# Fitting a nanobody to a DUF3617 protein

How does a binder cover a surface where oily side chains lie beside charges and exposed backbone? Burying nonpolar groups pays, but polar groups stripped of water need new partners. That is the problem posed by this site on a DUF3617 domain-containing protein from Alphaproteobacteria. None of these nanobodies has been made or assayed; their structures and binding effects are all computed.

Target sequence: MFNMSRSTGLYFLLSCGGLLLTSQAHAFDLNGAWATGADQCSKIFVKKGDKISFAQFSEEFGRGFVVDGNDVRGKTERCTITSRKETGDTIDFQAACASEIMATSTNLRLKILDANSVSRIFTDPAFAGMELTFYRCSM

Starting nanobody: EVQLVESGGGLVQPGRSLTLSCAASGFIIEFVYMGWYRQAPGKQRELVAAILLGKINYADSVKGRFTISRDNAKNSIYLQMNSLRPEDTALYYCAAALGSPAYLYWGQGTQVTVSS

Structure prediction before any mutation:
């Protein structure tokens, strides 16, 4: 092989290794539904077609949220992510959130535990050391 | 429909004890950050104690004297306040973080006055 046309070949396994590392380093995929227990997913969420929404009595089983790009929905709140920074296993967000009674700007920190679980880390000193783990729903 | 109702405040002498209660309705408290805050006249509202699942935080000024607890069956949190001091005089609030991101719902508060 003397040219770049074969860069997709097996010789580029070393290069593909670098590409694979950069691909994993770029972004953790948060899209989808997340719940405080994997066994709570069908009690917290309902899927109709492509749309995931909260079940009527979801709050009796746990907490959850749904991510679609920059849109993050809780049961009573909706947030738009205005900035995202991923550093190691930590994702820091700034978001503009609204409920029926309030609109506010907030900071959110998640710690990636594995491909299917994240912990919400509370950044307010009052919440220091507190974490809440969310599990990806297979929906 | 979300409500937090505090009770148990009152006037007590220094060195005595009180138990505050906060009954929650409209949600189950198990997976919810719950906390006690206080506001003395002319001061900012400050954290006293907070609980989420098995983790508890205390303000340094109350460590060893106050104990927060949660009773999931009664959907309530409590603040046991021992060895009360005049500087503990404040309006005490129950708070809950129900949103994603955290948005605190507040009760109307219960007054604690520690006076000799």
């Amino acid at each position: 092989m003397f040219n770049m046309s074969r860069s997709t070949g097996l010789y580029f396994l070393l290069s593909c290794g670098g590409l694979l590392l950069t691909s994993q380093a770029h972004a953790f995929d948060l899209n989808g539904a997340w719940a405080t227990g994997a066994d709570q997913c069908s009690k917290i969420f309902v899927k109709k077609g492509d749309k995931i929404s909260f079940a009527q009595f979801s709050e009796e089983f746990g907490r959850g949220f749904v991510v679609d790009g920059n849109d993050v929905r809780g049961k009573t709140e909706r947030c738009t992510i205005t900035s995202r920074k991923e550093t190691g296993d930590t994702i820091d967000f700034q978001a503009a959130c609204a409920s029926e009674i309030m609109a506010t700007s907030t900071n959110l920190r998640l710690k990636i535990l594995d491909a299917n679980s994240v912990s919400r880390i509370f950044t307010d000193p009052a919440f220091a050391g507190m974490e809440l783990t969310f599990y990806r729903c297979s929906m | 429909e979300v409500q937090l109702v505090e009770s148990g405040g009152g006037l007590v002498q220094p060195g005595r004890s009180l138990t505050l209660s906060c009954a929650a309705s409209g949600f189950i408290i198990e997976f919810v950050y719950m906390g006690w805050y206080r506001q003395a006249p002319g001061k900012q509202r400050e954290l006293v104690a907070a609980i989420l699942l098995g983790k508890i935080n205390y303000a340094d000024s109350v460590k060893g004297r106050f104990t927060i607890s949660r009773d999931n069956a009664k959907n309530s949190i409590y603040l046991q306040m021992n060895s009360l001091r005049p500087e503990d005089t404040a309006l005490y609030y129950c708070a809950a973080a129900l949103g994603s991101p955290a948005y605190l719902y507040w009760g109307q508060g219960t007054q604690v006055t520690v006076s000799s």

Numbering runs sequentially along each chain, without an antibody scheme. Each round makes substitutions in the running best binder, whose binding loops are CDR1, CDR2 and CDR3.

## CDR2, CDR3 and the target loop around Phe127

Assume I56T and P101S are introduced. Is binding predicted to drop? No, it is predicted to rise, and both enter the running best.

Before and after, binder position 56 in CDR2 only grazes target Met130, and position 101 in CDR3 only grazes target Thr106 and Arg120. Binder Ser100, however, gains a hydrogen bond to target Glu77. Removing proline may let the loop adjust, though neither substitution is tried alone.

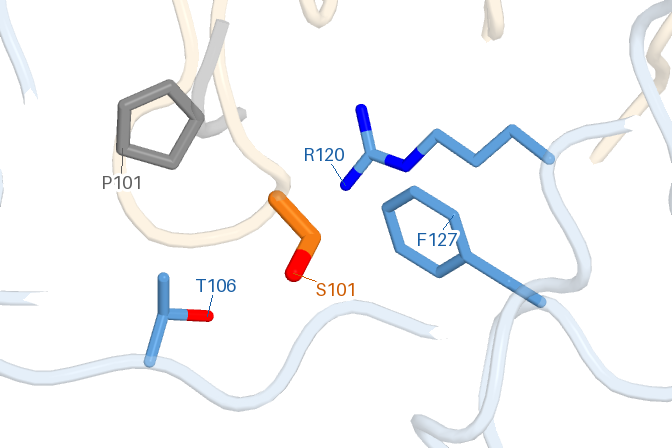
P101S near target Thr106 and Arg120, with the old side chain overlaid in gray, the new one orange and target residues blue. Dashes in these pictures mark polar contacts in a single prediction; some don't hold up in repeat predictions, and the text doesn't count them.

What is your call on N57F: keep, cut or indifferent? Cut; predicted binding worsens.

Binder Asn57 in CDR2 hydrogen-bonds to the backbone of target Ala126 and Ala128 and rests against Met130. Phenylalanine's ring cannot make those bonds and only skims the loop, a loss that new contacts elsewhere apparently fail to repay here.

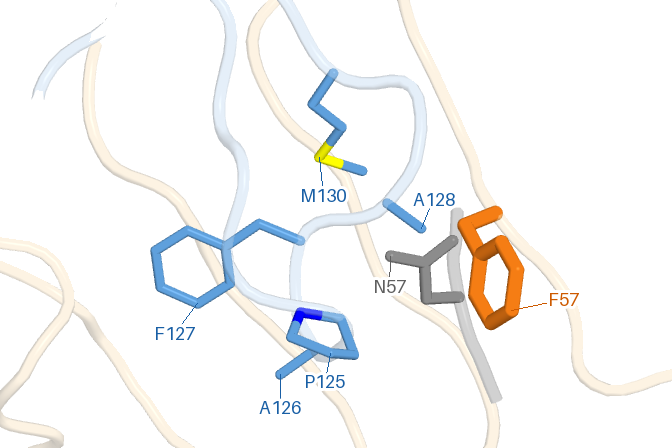
N57F beside target Ala126, Ala128 and Met130.

Is a variant with both N57F and Y103K a weaker or stronger partner? Weaker, by prediction, so neither is kept.

Binder Phe57 now lies against target Ala128 but again lacks the hydrogen bonds. In CDR3, Lys103 gives up tyrosine's contact with target Met102 and finds no lasting replacement. Either loss could contribute.

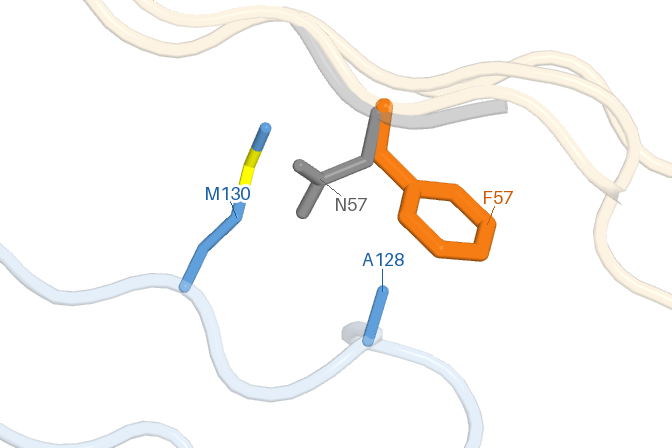
N57F with target Ala128 and Met130.

Any binding penalty from Y33L? None; it brings a large predicted bonus and joins the running best.

Binder Tyr33 in CDR1 touches target Phe127 and Met130. Leucine holds both and also reaches Phe122. A compact, branched side chain probably fits this oily cluster better than a long ring tipped with a hydroxyl.

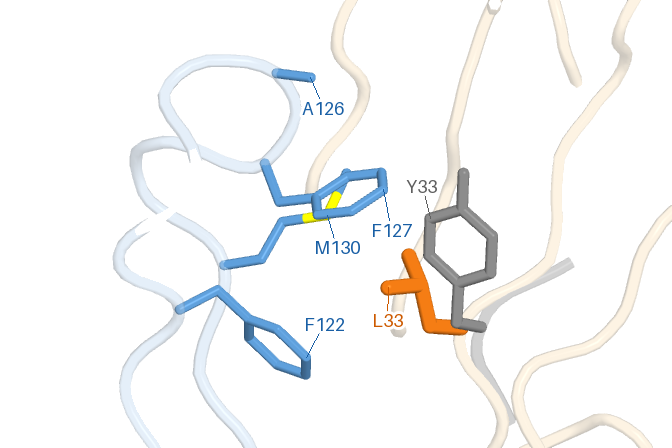
Y33L among target Phe122, Phe127 and Met130.

## CDR3 and the target's strands

Suppose A97L and S100I go in together. Does predicted binding fall? No, it rises, and both are carried forward.

Binder Ala97 hardly reaches target Arg63, whereas Leu97 meets target Phe122. Binder Ile100 gives up serine's side-chain hydrogen bond to target Glu77, but its backbone bonds to Glu77 and Arg120, and it nestles against target Val72, Arg73, Gly74, Cys79 and Leu108. Burying more nonpolar surface likely explains the pair's gain.

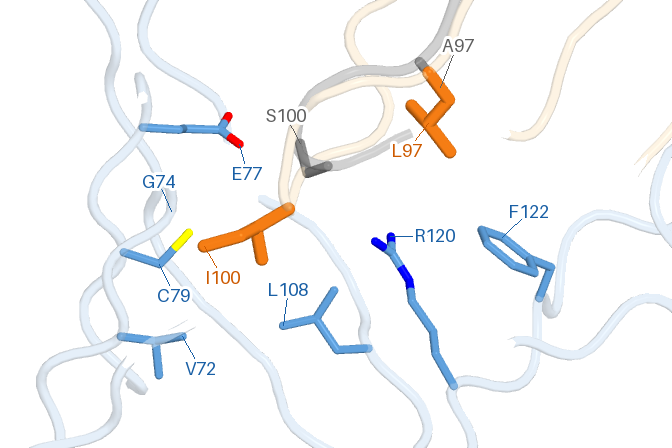
A97L and S100I with target Val72, Glu77, Cys79, Leu108 and Phe122.

## CDR1, CDR2 and the target's charged patch

Keep, cut or indifferent on V32D? Cut; modelled binding worsens.

Binder Val32 in CDR1 leans on target Arg63, and aspartate turns that contact into a salt bridge. Nearby contacts rearrange, with binder Phe27 and Ile28 both losing their hold on target Glu59. The bridge may not cover that disturbance plus the cost of dehydrating a carboxylate.

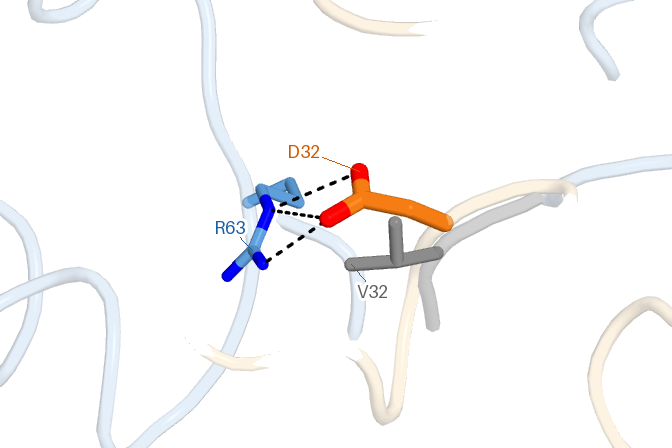
V32D beside target Arg63.

Do I28D and A50P make a weaker or stronger partner? Apparently neither, as computed, so the running best stands.

In CDR1, Asp28 retains the backbone hydrogen bond to target Glu59 and the contact with Glu60, but loses Phe61 and Gly62. In CDR2, Pro50 adds target Met130 to alanine's contact with Phe127. The effects may be small or may cancel.

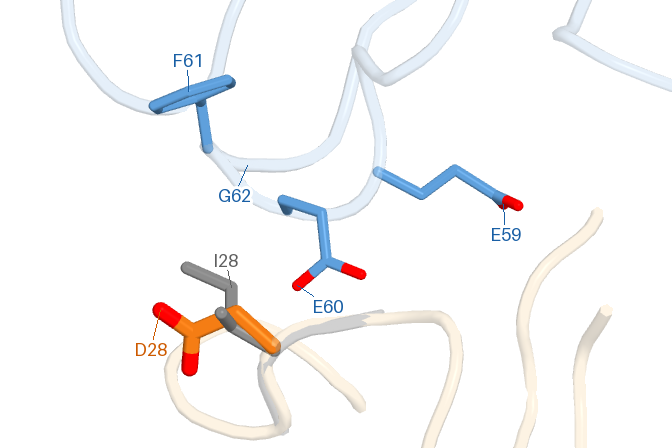
I28D along target Glu59, Glu60, Phe61 and Gly62.

Any binding penalty from L53F with K55T? None is predicted, and no bonus either, so both are left behind.

These CDR2 positions go from glancing contact to closer packing, Phe53 against target Leu132 and Thr55 against target Met130. Meanwhile binder Phe31 loses target Leu132 and binder Leu52 loses target Phe122, which suggests an even trade.

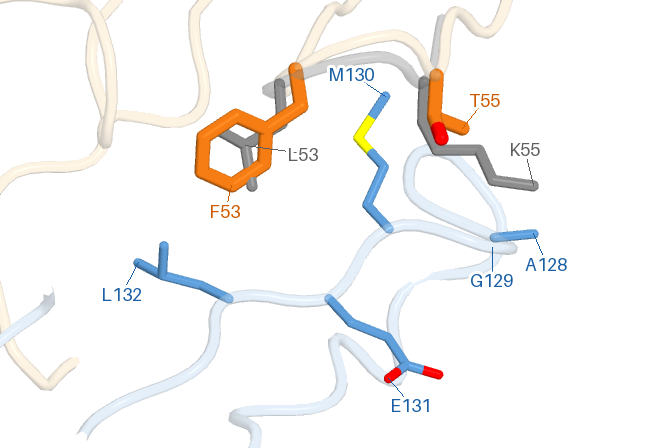
L53F and K55T near target Met130 and Leu132.

Assume I28R is introduced. Is binding predicted to drop? No, it is predicted to stay level, and Ile28 remains.

Arginine might seem suited to target Glu59 and Glu60, yet it forms no salt bridge. Like aspartate, it preserves the backbone bond to Glu59 and the contact with Glu60 while losing Phe61 and Gly62. The backbone may matter more here than the charge.

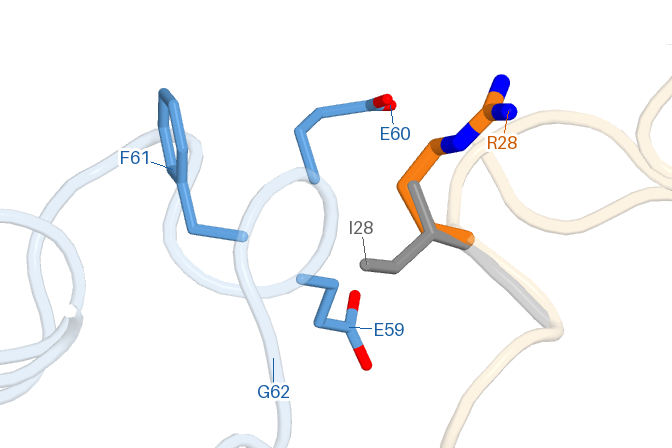
I28R beside target Glu59 and Glu60.

## CDR3 and the surrounding loops

What is your call on Y103M: keep, cut or indifferent? Indifferent; predicted binding is flat, and tyrosine stays.

Binder Tyr103 lies against target Ile101 and Met102, while methionine makes no persistent contact. Those contacts therefore seem to contribute little.

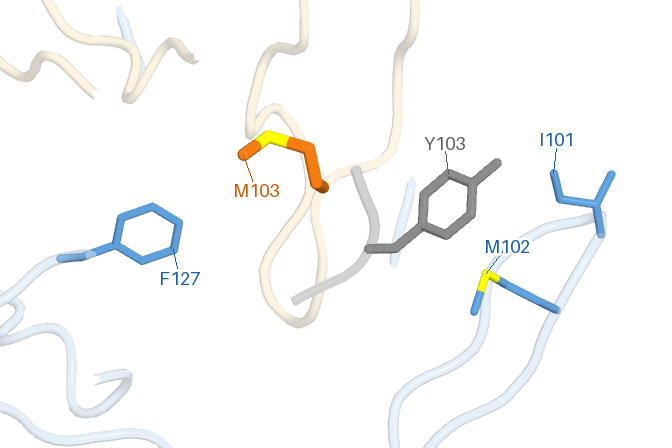
Y103M near target Ile101 and Met102.

Is the variant with F31L and I100S a weaker or stronger partner? Far weaker, the prediction says, and it is set aside.

Binder Ser100 regains its side-chain bond to target Glu77 but surrenders isoleucine's packing and the backbone bond to Arg120. In CDR1, Leu31 keeps target Thr36 and exchanges Leu132 for Arg63, while its neighbors lose target Glu59. Vacating the patch around target Val72 and Leu108 is a plausible cause, although F31L may share the blame.

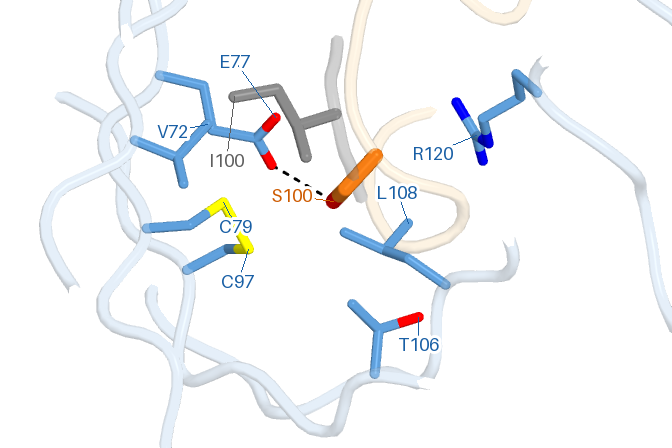
I100S with target Val72, Glu77, Leu108 and Arg120.

Any penalty from G26E with Y103I? None in computed binding, and no bonus, so neither is adopted.

Binder Gly26 in CDR1 only brushes target Glu59 and Glu60, and glutamate puts a like charge near the latter. Binder Ile103 keeps target Met102 and swaps Ile101 for Thr104. Water may soften the repulsion at this edge.

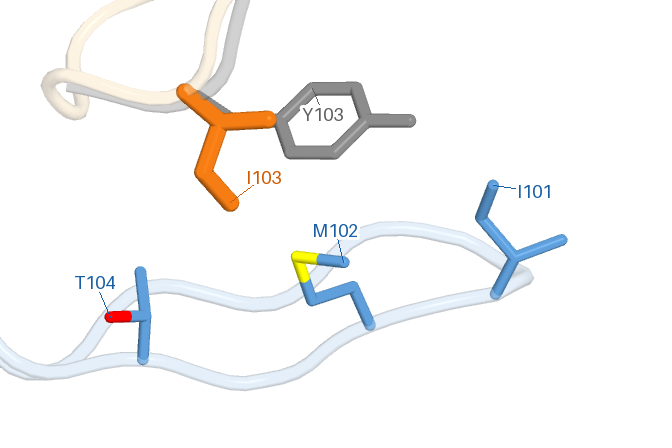
Y103I beside target Ile101, Met102 and Thr104.

Suppose L98W is introduced. Is binding expected to drop? No, it is expected to hold level, and Leu98 stays.

In CDR3, tryptophan keeps leucine's packing against target Arg63 and adds Glu59, but loses the backbone hydrogen bond to Arg63. The extra surface may simply offset that loss.

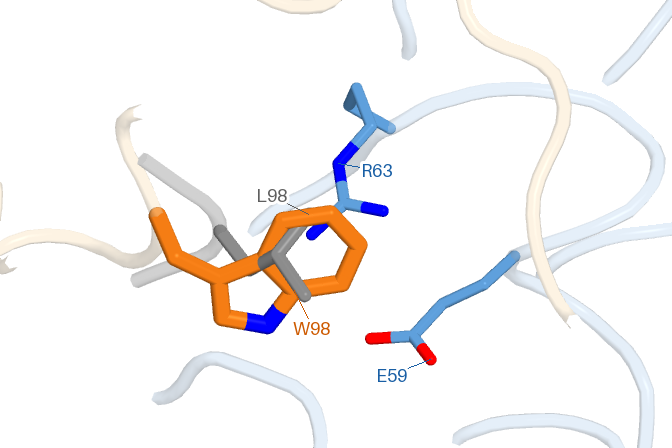
L98W with target Glu59 and Arg63.

Keep, cut or indifferent on G26H? Indifferent; modelled binding is flat, so glycine remains.

Histidine, like glycine, scarcely meets target Glu59 and Glu60, consistent with a tolerant position on the binder's rim.

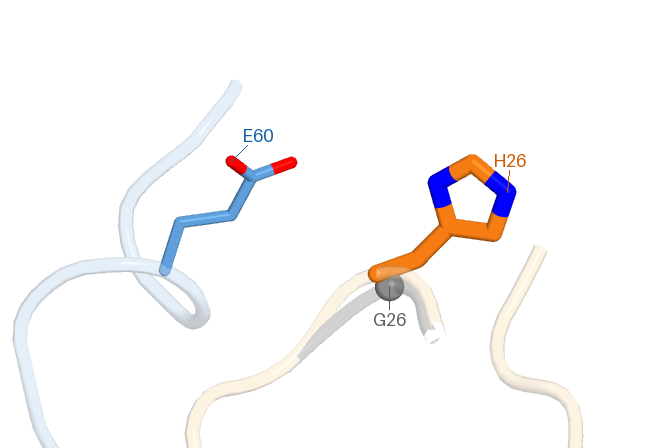
G26H near target Glu60.

Does N57F with G99N give a weaker or stronger partner? Neither, by prediction, and the running best is unchanged.

Binder Phe57 touches target Ala126 but again forfeits asparagine's hydrogen bonds. In CDR3, Asn99 keeps glycine's backbone bond to target Arg120 and adds contact with Glu77, while binder Tyr105 gains a hydrogen bond to target Thr76. These gains may compensate, or N57F may cost less in this binder than in the earlier one.

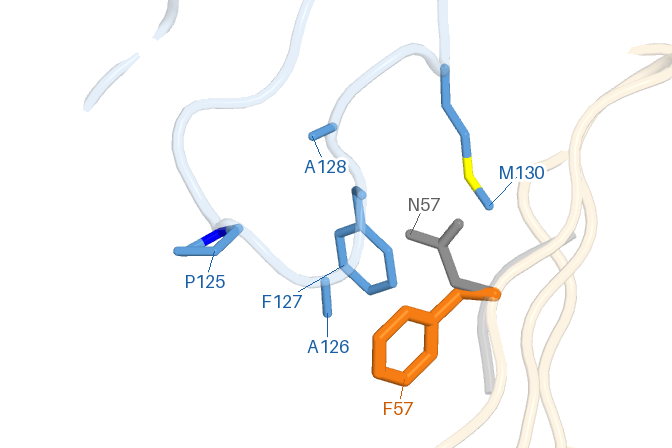
N57F beside target Ala126, Phe127 and Ala128.

## The whole interface

The overall best carries Y33L, I56T, A97L, S100I and P101S, and is predicted to bind far better than the start.

Its sequence: EVQLVESGGGLVQPGRSLTLSCAASGFIIEFVLMGWYRQAPGKQRELVAAILLGKTNYADSVKGRFTISRDNAKNSIYLQMNSLRPEDTALYYCAALLGISAYLYWGQGTQVTVSS

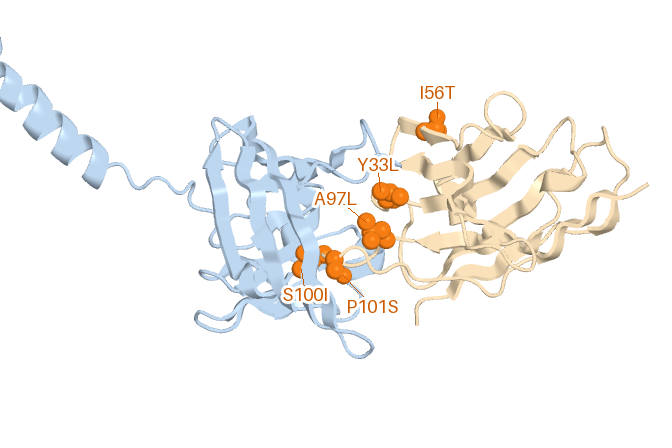
The final complex, with the target pale blue, the binder pale orange and side chains that differ from the start as orange spheres.

The predictions favor aliphatic side chains on two target patches. Binder Leu33, the clearest single gain, meets target Phe122, Phe127 and Met130, with binder Leu52 and Leu97 alongside. Binder Ile100 covers target Val72, Cys79 and Leu108, though its evidence comes from paired substitutions.

Around these patches, the favored design hydrogen-bonds through Asn57 to the target's backbone, and through CDR3 to target Arg63, Glu77 and Arg120. Binder positions 26, 28 and 103 appear tolerant. The predictions argue against aspartate at binder position 32, an uncompensated phenylalanine at 57, and shrinking Phe31 and Ile100 together.